How does a small helical protein grip a surface where charged side chains lie among aromatic and hydrophobic ones? It must cover the nonpolar parts without stranding a charge or crowding like charges together. The target here is a DUF4873 domain-containing protein from Actinomycetes, possibly just one domain of it. All structures and binding outcomes below are computed predictions, and none comes from an experiment.

Target: MTDSHPPHEPAADDDGYDGPAELVDGDAVIDVSVKLRGHFDPISGSYNWYGRVAAGPAVAGLVDAGARQVVLRTPHAEVATTLSDIDPWGRPRVDGFGAAPFPVLDTLPPG

Starting binder, 64 residues: NNFRREEEKYRRLKKLAEELMKYVKDPRALEFLKKLLKMFEKGKIPADEFKMELYDVIEMILQQ

The two are predicted to dock like this:
């Protein structure tokens, strides 16, 4: 009997997605891995999501070519975003408001 | 209450970052942590994003 577990399950206190995705920049489509999280900000009334795209030659090539606006495509959704702030390990940041590229939990923070 | 919970989250995350800075030897990682903490203290990144970034630094260090 093979061990079958979901590859990712959102934590009780965080939404998110860790796993494969695609970055789309015009005609270019590259396979990437992402680590995404999000939260509802009750002060602003907006859902905020953010994360990092794993480093790699294809990602570095997009960044070096000046790509900023891309579509992030996960198994759950596609969203427009920007590639920003490269970390020391070559991982660009992605973020957005409203529609997240992953399922959002119904539970609001207490408060 | 909400203010107490957010203040405690802020303090705990700030302390975690400061402790991590004592452990980190890589100058690039240390500079990144300092930048993150500064942004967090200025309110430029939310606490949950800061937490994610700190845990990512830990993972990347452990992979070295």
């Amino acid at each position: 009997m093979t061990d079958s577990h979901p590859p990712h399950e959102p934590a009780a206190d965080d939404d998110g997605y860790d796993g494969p995705a695609e970055l789309v920049d015009g005609d270019a489509v590259i396979d990437v891995s992402v680590k995404l999280r999000g939260h509802f900000d009750p002060i602003s009334g907006s859902y905020n999501w953010y994360g990092r795209v794993a480093a790699g030659p294809a990602v570095a090539g997009l960044v070096d070519a000046g790509a900023r606006q891309v579509v992030l495509r996960t198994p759950h959704a596609e969203v427009a975003t920007t590639l920003s702030d490269i970390d020391p390990w070559g991982r660009p940041r992605v973020d957005g408001f409203g529609a997240a590229p992953f399922p959002v939990l119904d539970t609001l923070p207490p408060g | 209450n909400n203010f107490r919970r957010e203040e405690e989250k802020y303090r705990r995350l700030k302390k975690l970052a400061e402790e991590l800075m004592k452990y980190v030897k890589d100058p690039r990682a240390l500079e990144f942590l300092k930048k993150l903490l500064k942004m967090f203290e200025k309110g430029k990144i939310p606490a949950d994003e800061f937490k994610m970034e700190l845990y990512d630094v830990i993972e990347m260090i452990l992979q070295q």

Every replacement is made in the binder, and each variant is built from and compared with the best design so far. At first that is the starting design, which has no reliable placement on the target.

The first variant, F32H with E49Y, underperforms in silico. It puts a more polar ring in helix 2 and removes an acid from helix 3. Neither design docks convincingly, so contacts cannot explain the drop.

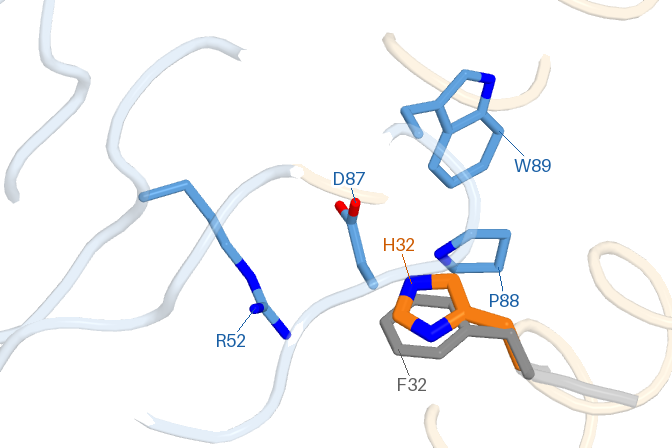
F32H near target Arg52, Asp87, Pro88 and Trp89, with the old side chain gray, the new one orange and target residues blue. These views use one predicted model apiece and draw its polar contacts as dashes; the text goes by what most predictions agree on, which may be fewer bonds.

With A29L and E53N, predicted binding is about the same. A larger hydrophobe in helix 2 and a neutral amide in helix 3 leave the placement uncertain, and neither is kept.

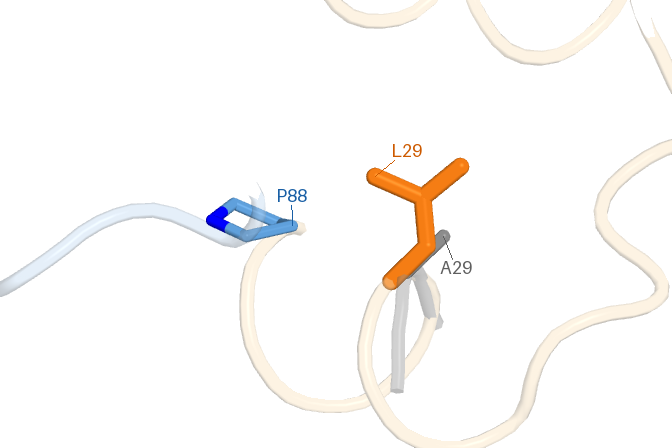
A29L near target Pro88, with the old binder laid onto the new pose.

Combining F32Y, K35E and V57E is predicted to weaken binding. Helix 2 gains a hydroxyl and a charge reversal, and helix 3 trades a hydrophobe for an acid. Without a trustworthy pose, the cause is unclear.

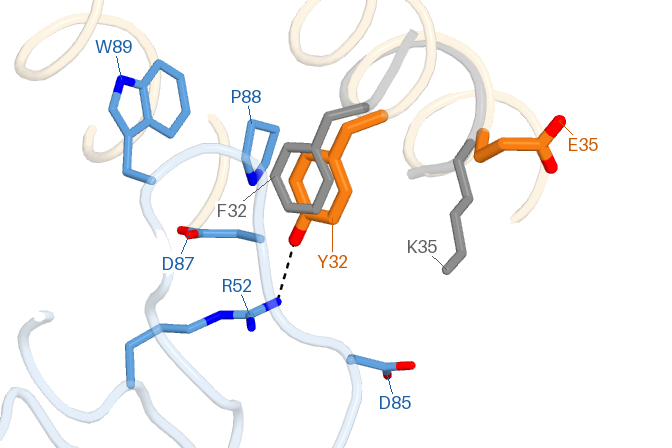
F32Y and K35E near target Arg52, Asp85, Asp87, Pro88 and Trp89.

The variant carrying D48H, E49Q and E53A also underperforms in silico. It strips acids from helix 3, but yields no dependable contacts to interpret.

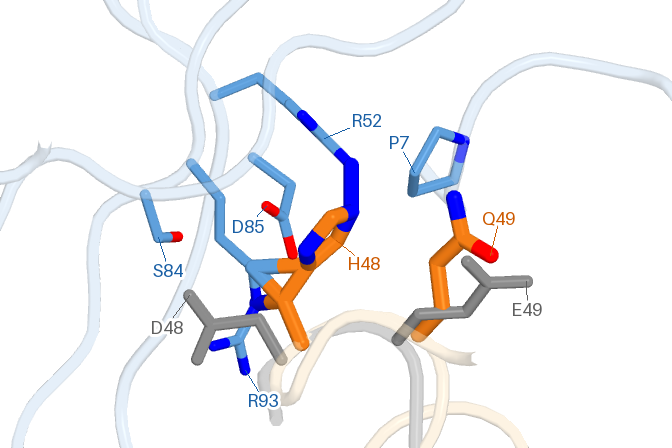
D48H and E49Q near target Arg52, Asp85 and Arg93, with the old binder laid onto the new pose.

R28K with M60Q makes little difference in silico. Helix 2 keeps its charge, helix 3 becomes more polar, and the binder still finds no settled position. The starting design remains the best so far.

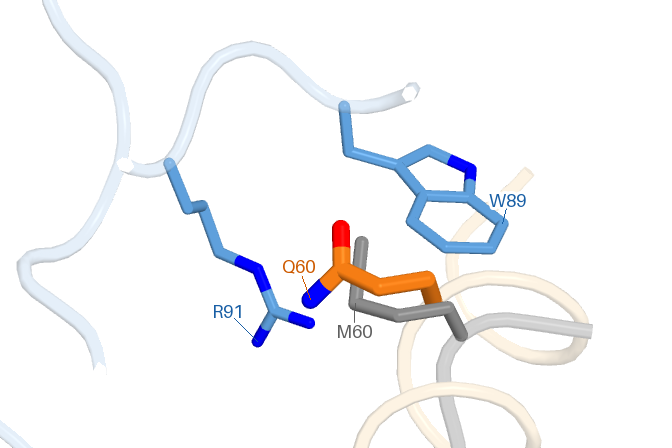
M60Q near target Trp89 and Arg91.

The variant with E6R, D48N and M52W is predicted to bind more tightly, and all three replacements are carried forward. A credible interface now appears. In helix 3, Trp52 lies against the target's strands at Lys35, Arg37, Tyr50 and Gly51, while Asn48 rests on target His39. Arg6, in helix 1, has no consistent partner at this stage. Glycine leaves room for a broad ring, and the stems of lysine and arginine offer nonpolar surface, so tryptophan plausibly fits well, though its share of the gain is not isolated.

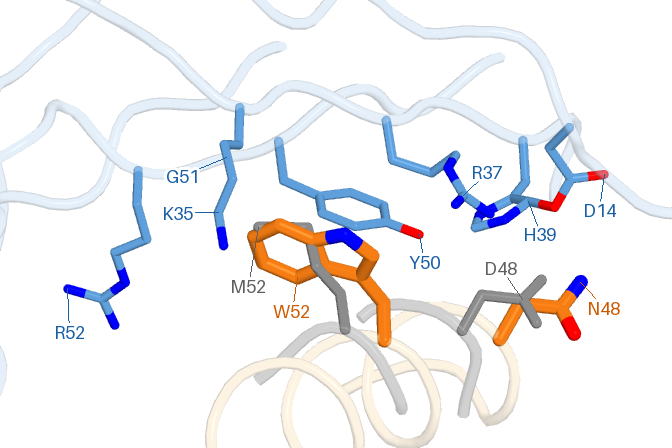
M52W and D48N among target Lys35, Arg37, His39, Tyr50, Gly51 and Arg52.

Adding A29V and D56S gives much tighter predicted binding, and both are kept. In helix 2, Ala29 touched target Trp89, and the larger Val29 reaches Pro88 as well. In helix 3, Asp56 formed salt bridges with target Lys35 and Arg91, but sat close to the negative Asp87. Neutral Ser56 gives up the bridges and hydrogen-bonds to Arg91. Relieved repulsion, fuller hydrophobic contact or both may account for the gain. A salt bridge has to be judged together with its neighbours.

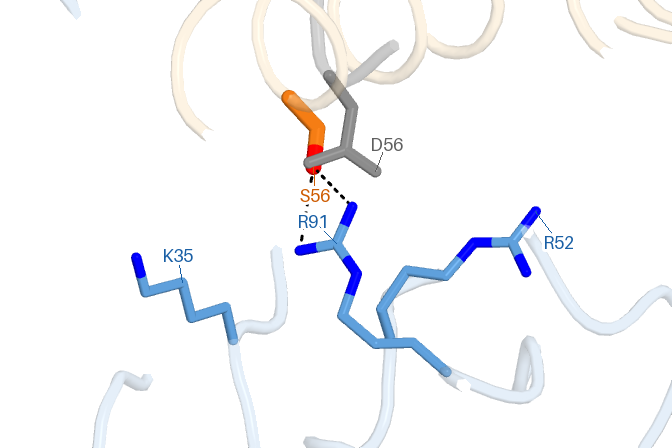
D56S near target Lys35, Arg52 and Arg91.

Next come R28E, E53W and Y55G, which together underperform badly in silico. The binder loses its reliable placement. Arg28 only grazed target Pro88 and Tyr55 had no regular partner, but Glu53 formed salt bridges with target Arg52 and Arg93. Losing those is a likely cost, and the flexible glycine may also loosen helix 3.

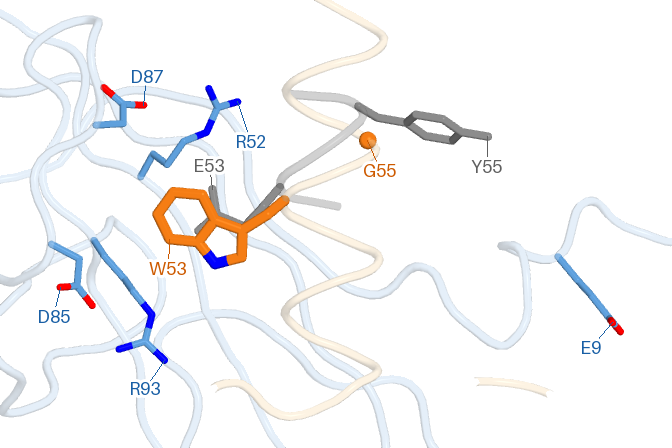
E53W and Y55G near target Arg52, Asp85, Asp87 and Arg93.

R12N, W52D and Q64E leave predicted binding roughly unchanged and are not adopted. Asp52 gives up most of the tryptophan's broad contact, but still touches target Tyr50 and hydrogen-bonds to it. At the binder's tail, Glu64 turns a glancing contact with target Trp89 into a hydrogen bond. Position 12 stays out of the interface, and Glu53 loses its bridge to target Arg93. The new polar contacts may offset the losses, so tryptophan at 52 does not appear indispensable.

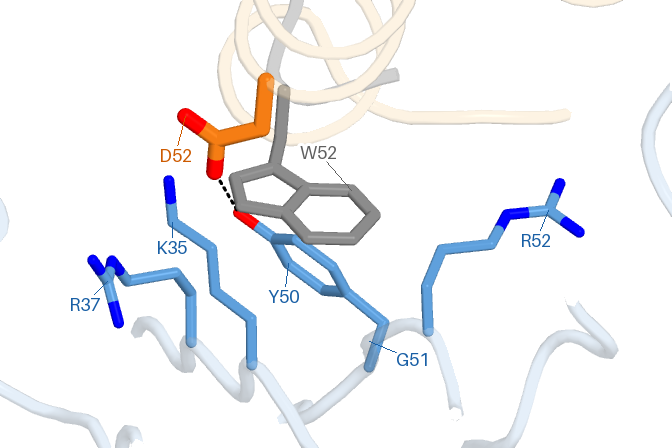
W52D near target Lys35, Arg37, Tyr50, Gly51 and Arg52.

The pair N2L and P46S outperforms the best design so far in silico and takes its place. Neither old residue held a lasting target contact. Leu2, in helix 1, still has none, and Ser46, in the loop before helix 3, only brushes target His39. Meanwhile, salt bridges from Glu53 to target Arg93 and from Glu59 to target Lys35 disappear. These contacts do not explain the gain.

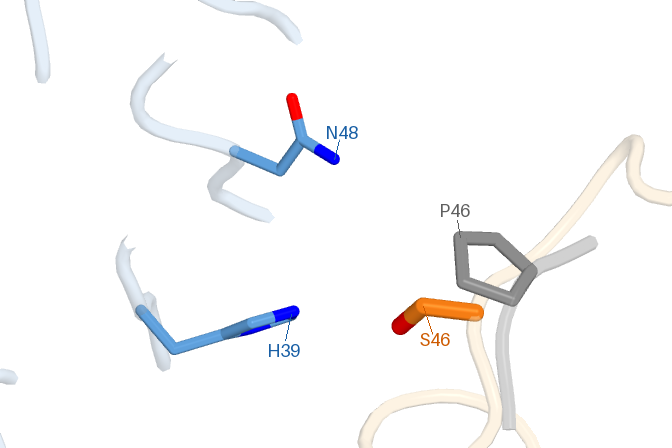
P46S near target His39, with Asn48 also drawn.

A variant with W52F, V57Y and E59H, all in helix 3, is predicted to bind far more weakly. Phe52 keeps most of the tryptophan's partners but loses target Arg52. Tyr57 retains the valine's contact with target Trp89 and adds contact and a hydrogen bond with Asp87, while binder Ile61 also settles against Trp89. Position 59 has no steady partner either way. The bulky tyrosine may disturb the fit, but the contacts give no clear reason for so large a drop.

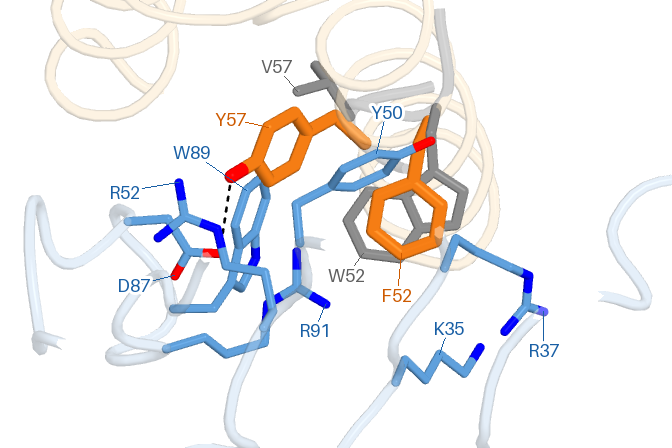
W52F and V57Y near target Lys35, Arg37, Tyr50, Arg52, Asp87, Trp89 and Arg91.

Predicted binding falls sharply with R6E, E49R and V57P. Arg6 by now leans on target Ile43, a contact that Glu6 lacks. Glu49 lay against target Tyr50 and paired with Arg93. Arg49 keeps the Tyr50 contact and pairs with target Asp95, but brings its positive charge close to Arg93. Pro57 still meets target Trp89, though proline tends to break a helix. Any of these could outweigh the added contacts of binder Arg28, Phe32 and Ile61 with the target's Pro88 and Trp89 loop.

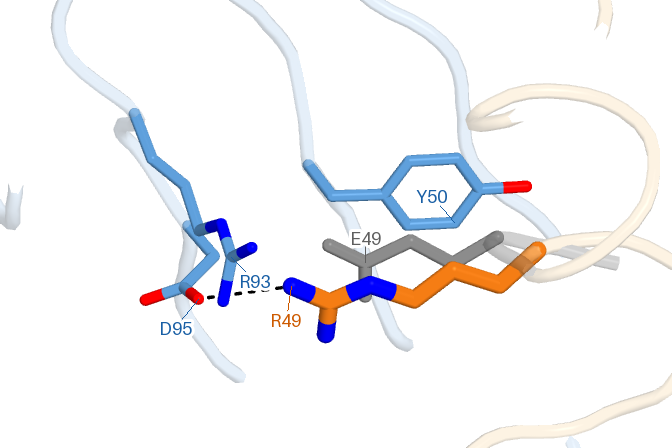
E49R near target Tyr50, Arg93 and Asp95.

Y10M with R28Y performs about the same in silico and is set aside. Met10 loses the tyrosine's faint touch on target Ile43, and Tyr28 skims target Pro88 just as arginine did. Both positions seem peripheral.

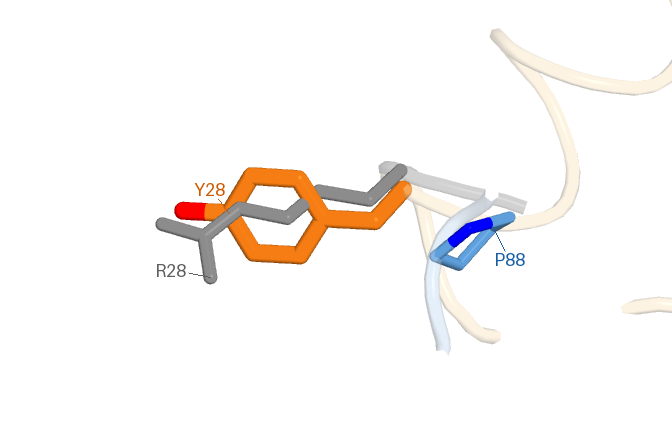
R28Y near target Pro88.

For E53R with I61P, the prediction is much weaker binding. The pose becomes unreliable again. Glu53 paired with target Arg52, so an arginine here probably turns attraction into repulsion. Ile61 touched target Trp89 only lightly, but proline could distort the end of helix 3.

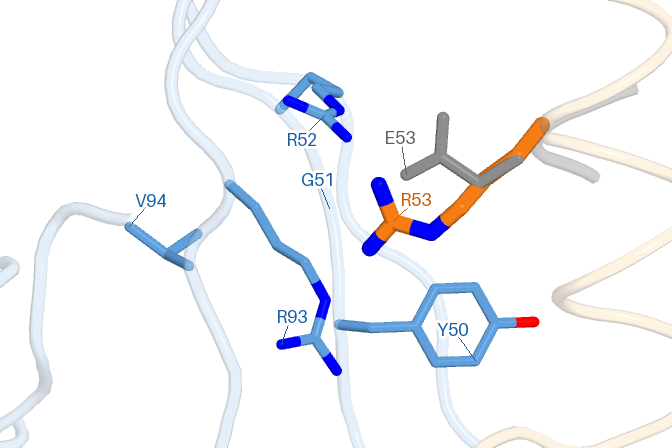
E53R near target Tyr50, Arg52 and Arg93, with the variant laid onto the earlier design's pose.

F32V together with E59H underperforms by a wide margin in silico. Phe32 spanned target Arg52, Asp87 and Pro88, whereas the shorter Val32 reaches only Pro88, which binder Arg28 now also leans on. Lost coverage is a plausible cause. Yet E59H, despite making no steady contact, has now appeared twice in a steep decline and may contribute by removing negative charge.

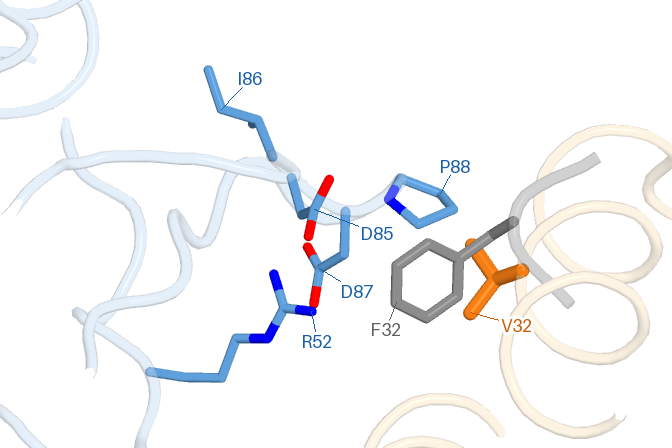
F32V near target Arg52, Asp85, Ile86, Asp87 and Pro88.

The combination N48D, E53I and E59K is predicted to bind much more weakly. Asp48 rests on target His39 as asparagine did, and position 59 remains without a partner. Ile53, however, loses the salt bridge to target Arg52 and gains nothing in its place. Binder Trp52 also slips off target Lys35, while Phe3 picks up target Ile43. The missing bridge is a reasonable suspect, though it is not tested alone.

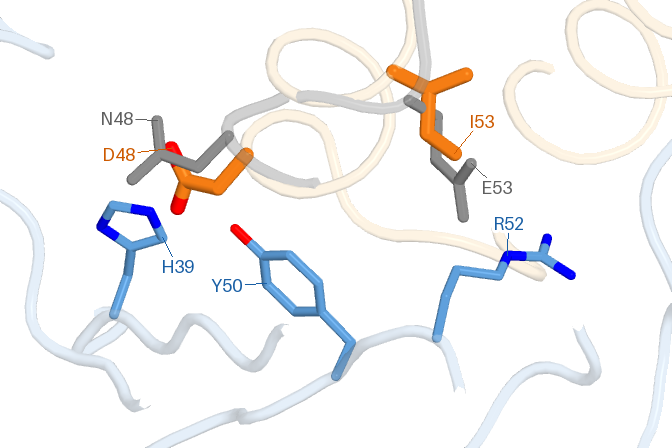
N48D and E53I near target His39, Tyr50 and Arg52.

The best design overall carries N2L, E6R, A29V, P46S, D48N, M52W and D56S. It far outperforms the start in silico, and its interface is modelled with confidence.

Final binder: NLFRRREEKYRRLKKLAEELMKYVKDPRVLEFLKKLLKMFEKGKISANEFKWELYSVIEMILQQ

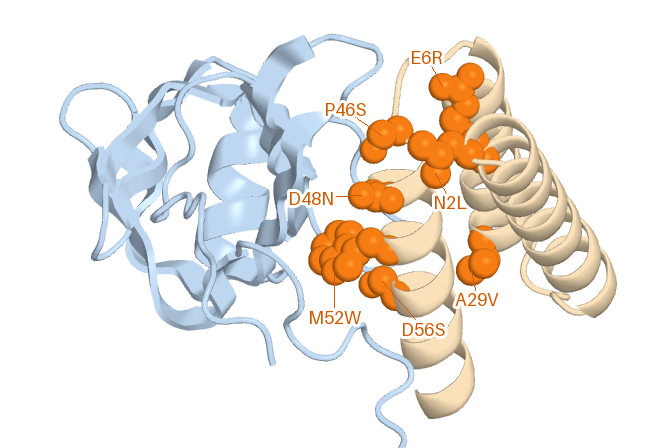
The final complex, with the target pale blue, the binder pale orange and side chains that differ from the start as orange spheres.

The predictions favor a binder that combines nonpolar coverage with well-placed acids. Over the target loop bearing Pro88 and Trp89, they favor compact hydrophobes at binder positions 29 and 57, methionine at 60, and phenylalanine at 32, which also reaches target Arg52 and Asp87. Along the strands, tryptophan at 52 covers the patch around target Tyr50 and Gly51, although a variant with aspartate there fares similarly. Glutamates at 49 and 53 pair with target Arg93 and Arg52 respectively, and a small neutral serine at 56 hydrogen-bonds to Arg91. Around the rim, binder Arg6, Met39 and Asn48 meet target Ile43, Asp85 and His39.

Since every variant changes several residues, the cautions are inferences. The predictions disfavor positive charge at 49 or 53, loss of the acid at 53 or 59, an acid at 56 beside target Asp87, a small side chain at 32, a bulky ring at 57, and proline or glycine within helix 3.